This site on pyridoxine 5'-phosphate synthase from Christiangramia forsetii posed a problem of mixed chemistry: a binder had to cover nonpolar and aromatic side chains on neighbouring helices while accommodating the charged residues and loop backbone beside them. Variants of a 72-residue minibinder were each compared with the best design so far, called the parent. All structures were generated computationally, and effects on binding were predicted from those interfaces rather than measured.

Target sequence: MTKLSVNINKIATLRNARGGDVPNVLEAAKNIESFGAEGITVHPRPDERHIRYADARELKPVLNTEFNIEGKPIQQFIDLVLEVKPAQVTLVPDAENAITSDSGWDTVKHRDYLKEVIAEFKANGIRTSIFVDPVKKMIEGAAETGSDRIELYTESFAVDFEKGNSNAVKPYAECAKIAHELGLGINAGHDLSLKNINYFKENVPYLDEVSIGHALISEALYLGLEKTIQQYLKLLK

Starting binder: SELEELHARVVGTPEDEDAYIVVFLGVLQLNIQGRFDGGMSFEALLAAFRDFQPDATDDDVRMLRLFWRDIQ

Structure prediction before any mutation:
């Protein structure tokens, strides 16, 4: 069974563009849970491009499912996560002005840094996940950081699958097996959608969680948000 | 993205852009409330939209119809 975490960053983007409180981020998160989502993911940014730090503080007490906070582990972010104490923190490497990471961590080069940051989160009861590309050395390095999970960065799979290259899933399947043998839990995210999620789920073993945002919100404009979430849950069984 | 594709299909003038914003945010809000799905009749969608947005203009209603047609 693979859990669905809904990334609501795009809802916050739209709220910010209007300058008011519509769409309401807290209302959206609670209703997304009521529609069957098994987690809520946000990526609060210091520049408040979409999710604000205040949103993360306000969300935590009203959510009933797993709250996952993603971000670059600058001190401001670390302080926020330690204050909020989400179920999971997902560590994203440095990225130039990006809303999402361009690539996963170099877990060999940054092992000692990640180990220190991860140890602090774990000491506070927060499950850790780190973004990695599907490369054996990066998975092995991730295990040495003491992280509880990895998040496989799935953009390249989604792009290649759209072009008809289903073999793009093979490095992900291989790395999931390696991660499992090393005692890592396995999350995945970026550009997963109704078009590709069943194939990914069927071919990647030990998948614990997917985080899905932009595609899900876009699909909801056509199908309805509840129907969209229920379709993801069915495909993730 | 599907959002950019939707915008391109339904907006041809600056006046369309104003109505598009109203309709897009309204449909998103109906989604959040669990009052929208792609199988709705236009009449049901319009009724739900007007309940949320009682001051909807004729341009807003026309844009909502274009949106509804696109998702059929």
């Amino acid at each position: 069974m693979t859990k669905l975490s809904v990334n609501i960053n795009k809802i916050a983007t739209l709220r910010n563009a209007r300058g008011g409180d519509v769409p309401n981020v807290l209302e959206a998160a609670k209703n997304i849970e009521s529609f069957g989502a098994e987690g809520i993911t946000v990526h609060p940014r210091p520049d408040e491009r979409h999710i604000r730090y205040a949103d993360a503080r306000e969300l935590k007490p009203v959510l009933n499912t797993e709250f996952n906070i993603e971000g670059k582990p600058i001190q401001q972010f670390i302080d926020l996560v330690l204050e909020v104490k989400p179920a999971q923190v997902t560590l994203v490497p440095d990225a130039e002005n990006a809303i999402t990471s361009d690539s996963g961590w170099d877990t060999v080069k940054h092992r000692d840094y990640l180990k220190e940051v991860i140890a602090e989160f774990k000491a506070n009861g927060i499950r850790t996940s780190i973004f990695v590309d599907p490369v054996k050395k990066m998975i092995e390095g991730a295990a040495e950081t003491g992280s509880d999970r990895i998040e496989l960065y799935t953009e390249s799979f989604a792009v290649d699958f759209e072009k008809g290259n289903s073999n793009a899933v093979k490095p992900y399947a291989e790395c999931a097996k390696i991660a499992h043998e090393l005692g890592l839990g396995i999350n995945a995210g970026h550009d997963l959608s109704l078009k590709n999620i069943n194939y990914f789920k069927e071919n990647v073993p030990y998948l614990d969680e997917v985080s899905i945002g932009h595609a899900l919100i876009s699909e909801a404009l056509y199908l309805g948000l509840e129907k969209t979430i229920q379709q993801y849950l069915k495909l993730l069984k | 993205s599907e959002l950019e594709e939707l915008h391109a299909r339904v907006v041809g003038t600056p006046e369309d852009e104003d109505a598009y914003i109203v309709v897009f945010l309204g449909v998103l809000q109906l989604n959040i409330q669990g009052r929208f799905d792609g199988g709705m009749s236009f009449e049901a969608l319009l009724a739900a939209f007007r309940d949320f947005q009682p001051d909807a203009t004729d341009d807003d209603v026309r844009m909502l119809r274009l949106f509804w047609r696109d998702i059929q």

## Design 1: I32Y

In binder helix 2, I32 lay against target E27 and A28, and its backbone hydrogen-bonded to target N31. Mutation to tyrosine was predicted to impair binding severely, and the parent was retained. The variant could not be placed reliably on the target, so its contacts were unknown. The ring may have been too large for the space that isoleucine occupied.

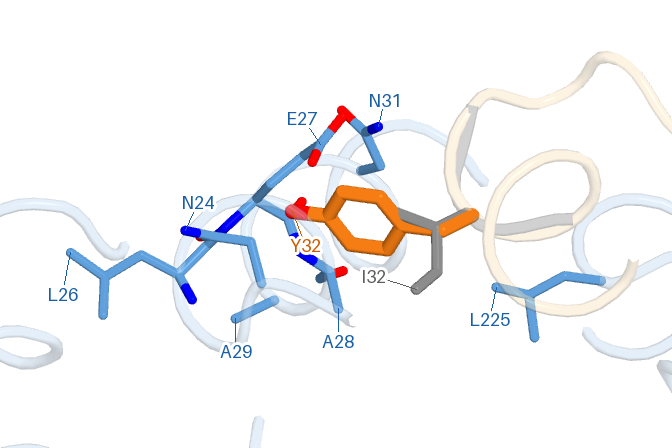
I32Y laid onto the parent's pose near target E27, A28 and N31, with the old side chain gray, the new one orange and target residues blue. Only one of the repeated predictions is pictured each time, with dashes for its possible hydrogen bonds; the text follows the consensus of the predictions, so the two can differ.

## Design 2: V11A

V11A shortened a binder loop residue that had no persistent contact with the target. Predicted affinity decreased, so valine stayed. No dependable pose emerged, and the contacts did not explain the loss, although valine may have supported the binder's own fold.

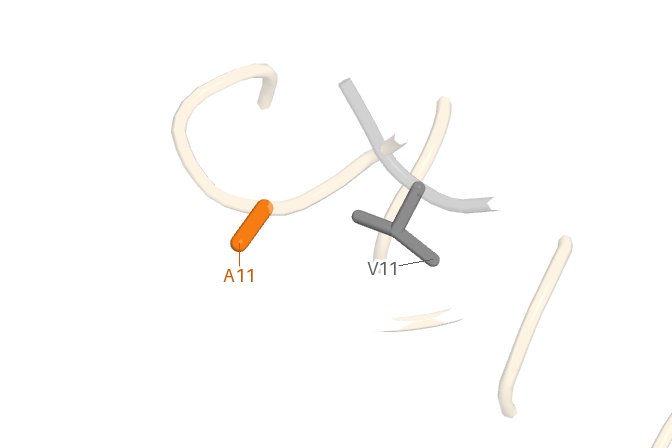
V11A laid onto the parent's pose, with no target residue near enough to be drawn.

## Design 3: F24L

F24L replaced an aromatic ring in binder helix 2 that rested on target L14 and L221. The result was a large predicted gain, and this design became the parent. Binder L24 kept the contact with target L221, while binder Q29 reached target V22 and hydrogen-bonded to the backbone of target N24. Binder L3 lost contact with target L221. The smaller side chain may have let the helix settle closer to the target loop.

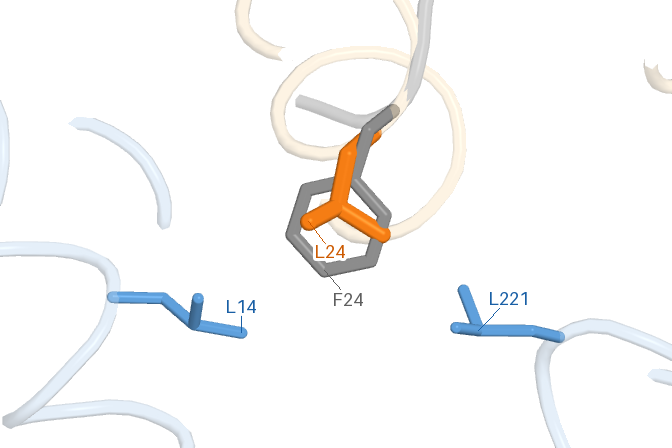
F24L with target L14 and L221.

## Design 4: E2R and L25Q

E2R changed a helix 1 residue that only grazed target K195, S218, E219 and Y222, and L25Q changed a helix 2 residue lying against target L14 and R18. Together they were predicted to strengthen binding, and both were carried forward.

R2 rested on target Y222. Q25 hydrogen-bonded to the backbone of target L14 and V22 and also contacted target R18 and P23. Elsewhere, binder L3 gained contacts with target L221 and Y222, while binder R9 lost a hydrogen bond to that tyrosine. Glutamine plausibly suited this spot because its amide could pair with backbone groups as leucine could not, but neither mutation was tested alone.

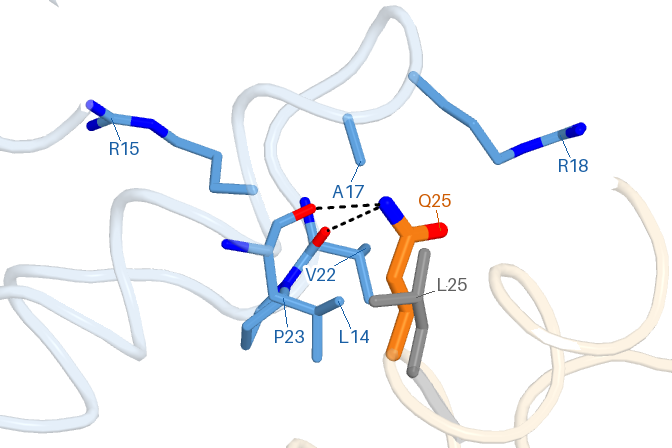
L25Q with target L14, R18, V22 and P23.

## Design 5: L6Y

Binder L6, in helix 1, made marginal contact with target Y222. Tyrosine in its place left predicted affinity about the same and was not adopted. Y6 also merely brushed Y222, suggesting that the added bulk found little further surface to cover.

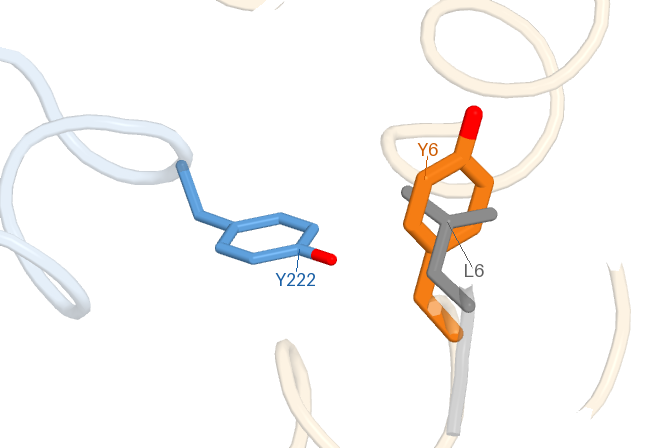
L6Y with target Y222.

## Design 6: L3Y

L3Y enlarged a helix 1 side chain that sat against target S218, L221 and Y222. The modelled interaction got weaker, and leucine was kept. Y3 hydrogen-bonded to target H214 and still touched S218, but no longer covered L221 or Y222. Binder L28 also lost contact with target L221. The new hydrogen bond apparently did not make up for the lost nonpolar packing.

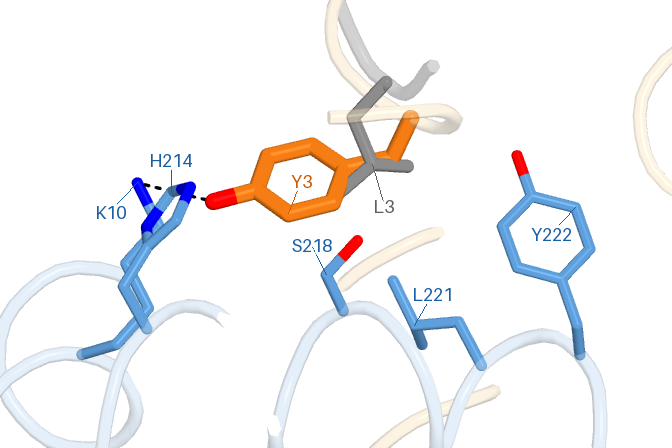
L3Y with target H214, S218, L221 and Y222.

## Design 7: F67V

In binder helix 4, F67 leaned on target L221. Mutation to valine had little predicted effect on binding, and the parent stood. V67 made no lasting target contact, binder L3 and L28 each lost some packing, and binder S1 reached target H214. The ring therefore seemed dispensable, at least with a nonpolar replacement.

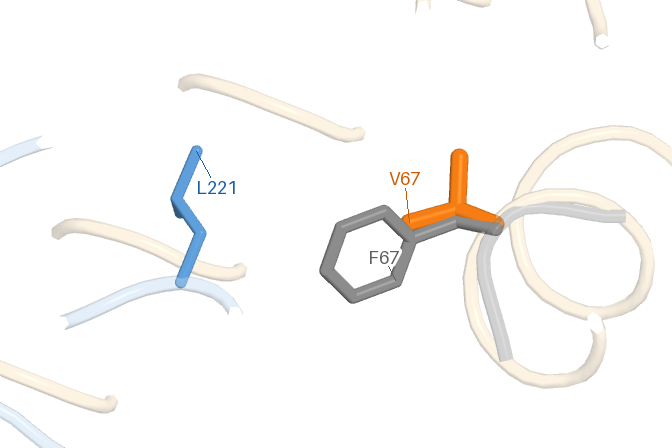
F67V with target L221.

## Design 8: V22I

V22I added a carbon to a residue in binder helix 2 that contacted target R18. The modelled interaction was essentially unchanged, so valine remained. Isoleucine met the same arginine and found no new partner.

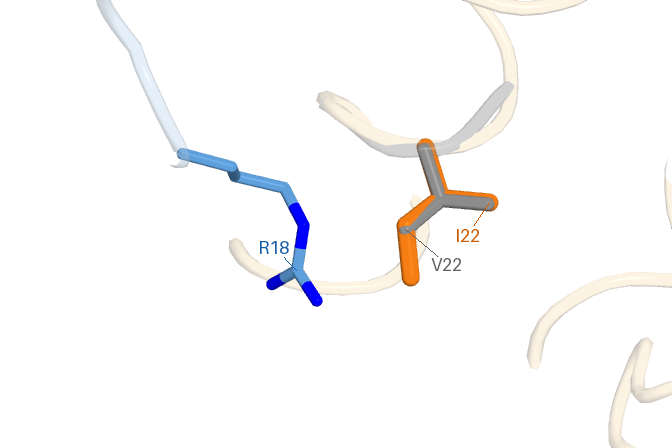
Binder V22I with target R18.

## Design 9: I21R

Binder I21, in helix 2, also lay against target R18. Replacing it with arginine was predicted to weaken binding, and the mutation was dropped. R21 still touched R18, but binder R2, L3 and Q25 lost packing against target Y222, S218 and V22, respectively. Repulsion between the two positive charges may have shifted the binder.

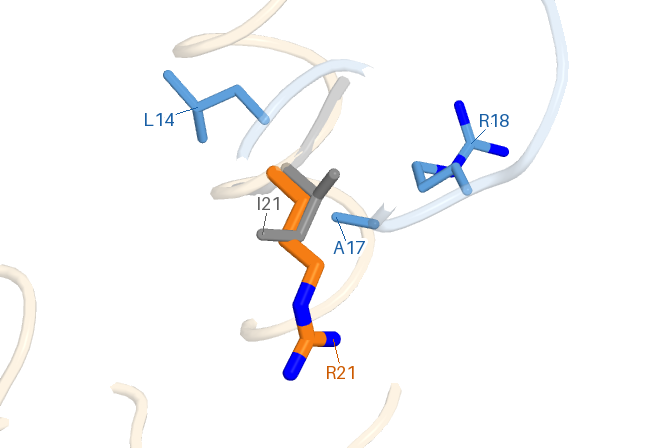
I21R with target L14, A17 and R18.

## Design 10: F67E

F67E put glutamate in place of the helix 4 ring that contacted target L221. Predicted affinity decreased sharply, and phenylalanine was retained. E67 scarcely reached L221, and binder V27 and L28 lost their contacts with it too. Because valine had been tolerated, loss of the ring alone was an unlikely cause. A charge beside this nonpolar patch was probably costly, either to the interface or to the binder's own packing.

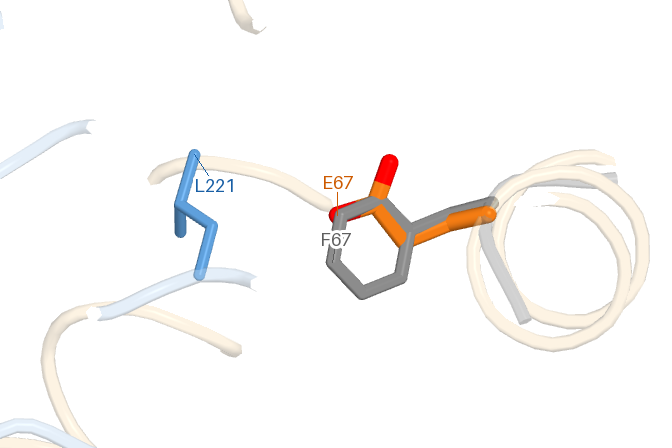
F67E with target L221.

## Design 11: G38P

Binder G38, in a loop, lightly touched target Y222 and L223. Proline at this position was predicted to improve binding and joined the parent. P38 rested against target L223. Binder Q33 gained a hydrogen bond to target E27 and binder F67 reached target Y222, although binder Q25 lost its bond to the backbone of target V22. Proline may have helped both by adding nonpolar surface and by stiffening the loop.

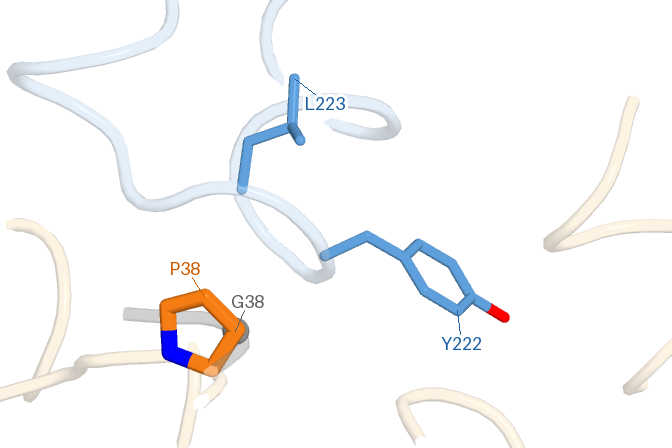
G38P with target Y222 and L223.

## Design 12: V22A

V22A trimmed the helix 2 valine that lay against target R18. There was no clear predicted gain or loss, and the parent was kept. Alanine only skimmed R18. Taken with the isoleucine variant, this suggested that the contact contributed little.

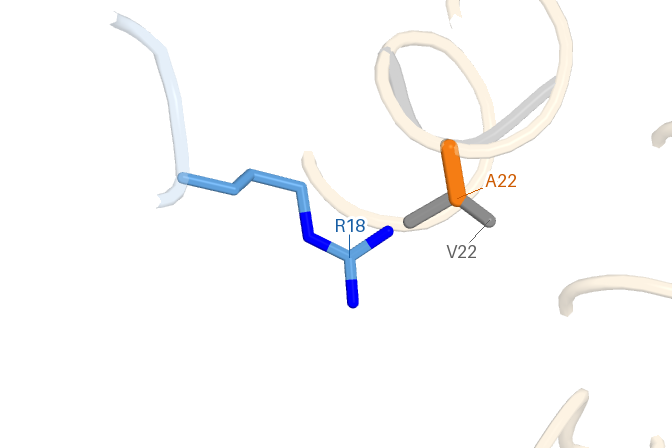
Binder V22A with target R18.

## Design 13: R2I and G34L

R2I altered the helix 1 residue resting on target Y222, while G34L added a side chain at a binder loop position that grazed target F35. The modelled interaction got much weaker, and neither mutation was kept.

I2 contacted target E219 and Y222, and L34 contacted target F35 and E226, but binder L3 came away from target L221 and Y222. Removing a positive charge near E219 or straining a loop that needed glycine could each have contributed, and the paired test did not separate them.

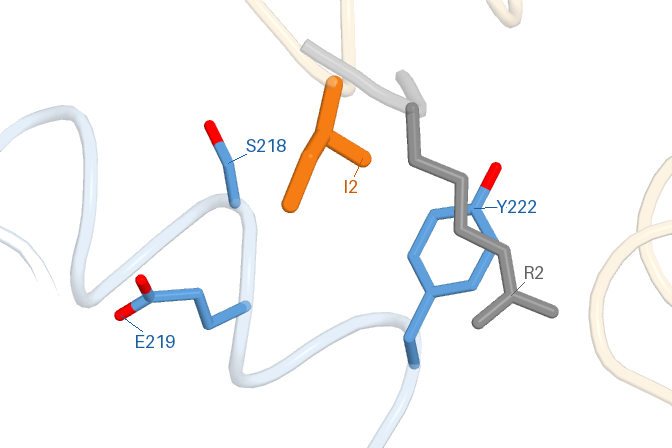
R2I with target S218, E219 and Y222.

## Design 14: Q29M

In binder helix 2, Q29 lay against target V22 and P23 and hydrogen-bonded to target E27 and the backbone of target N24. With methionine there, predicted affinity hardly moved, and glutamine stayed. M29 contacted the same residues without hydrogen bonds, so nonpolar packing may have offset the missing polar interactions.

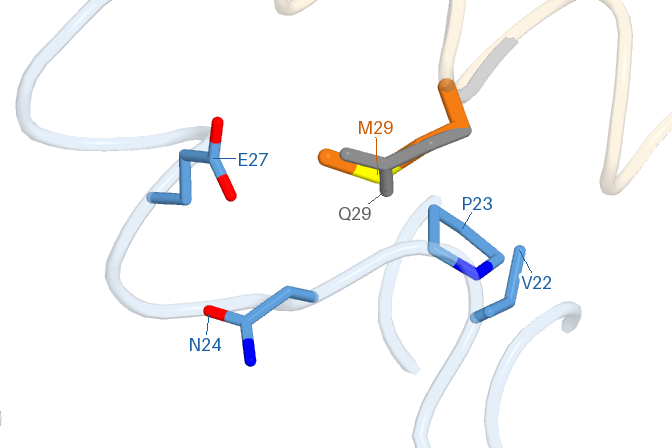
Q29M with target V22, P23, N24 and E27.

## Design 15: N31L

Binder N31, in helix 2, hydrogen-bonded to the backbone of target A220 and L225 and sat against target G224 and L225. Mutation to leucine brought a predicted loss and was not carried forward. L31 contacted target A220, L221, G224 and L225 but could not form those bonds, and binder L3 and V27 lost packing. Here, a nonpolar side chain of similar size probably left target backbone groups covered but unpaired.

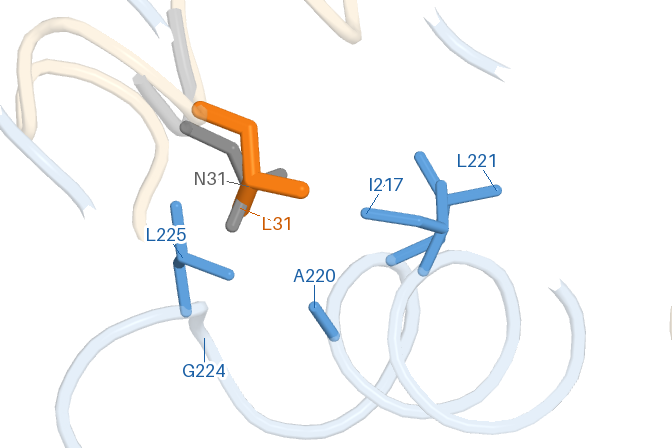
Binder N31L with target A220, L221, G224 and L225.

## Design 16: P14D

P14D changed a residue in binder helix 2 that had no sustained target contact. It was predicted to leave binding much as it was, and the parent was retained. Aspartate likewise stayed clear of the target, consistent with a position outside the interface.

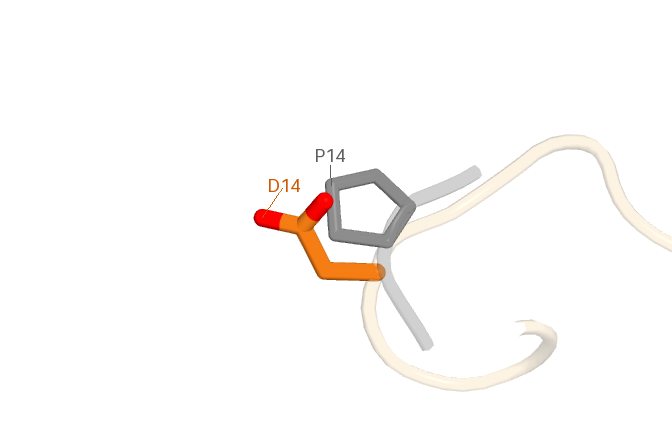
P14D, with no target residue near enough to be drawn.

## The resulting binder

The best design overall was design 11, which carried E2R, F24L, L25Q and G38P. Its predicted binding was far stronger than that of the starting binder, and its interface was modelled with confidence.

Final binder: SRLEELHARVVGTPEDEDAYIVVLQGVLQLNIQGRFDPGMSFEALLAAFRDFQPDATDDDVRMLRLFWRDIQ

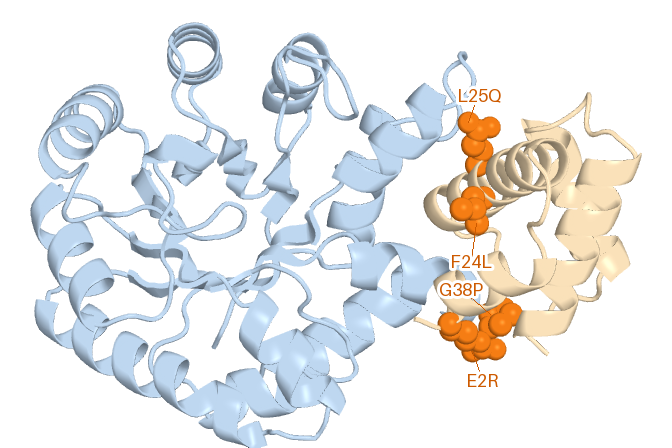
The whole final complex, with the target pale blue, the binder pale orange and side chains that differ from the start as orange spheres.

## What the predictions favored

Binder helix 2 carried much of the modelled interface. The predictions favored leucine over phenylalanine at binder position 24 and isoleucine over tyrosine at 32, with binder V27 and L28 covering target L221. Where target backbone was accessible, they favored amides: asparagine at binder position 31 and possibly glutamine at 25, which was tested only alongside R2. Position 29 accepted glutamine or methionine.

Around target L221, Y222 and L223, the preferred binder residues were leucine at 3, proline at 38 and a nonpolar side chain at 67. Binder positions 6, 14 and 22 tolerated the mutations tried. The predictions argued against tyrosine at binder position 3 or 32, alanine at 11, leucine at 31, the R2I and G34L pair, a positive charge at 21 beside target R18, and a negative charge at 67 beside target L221.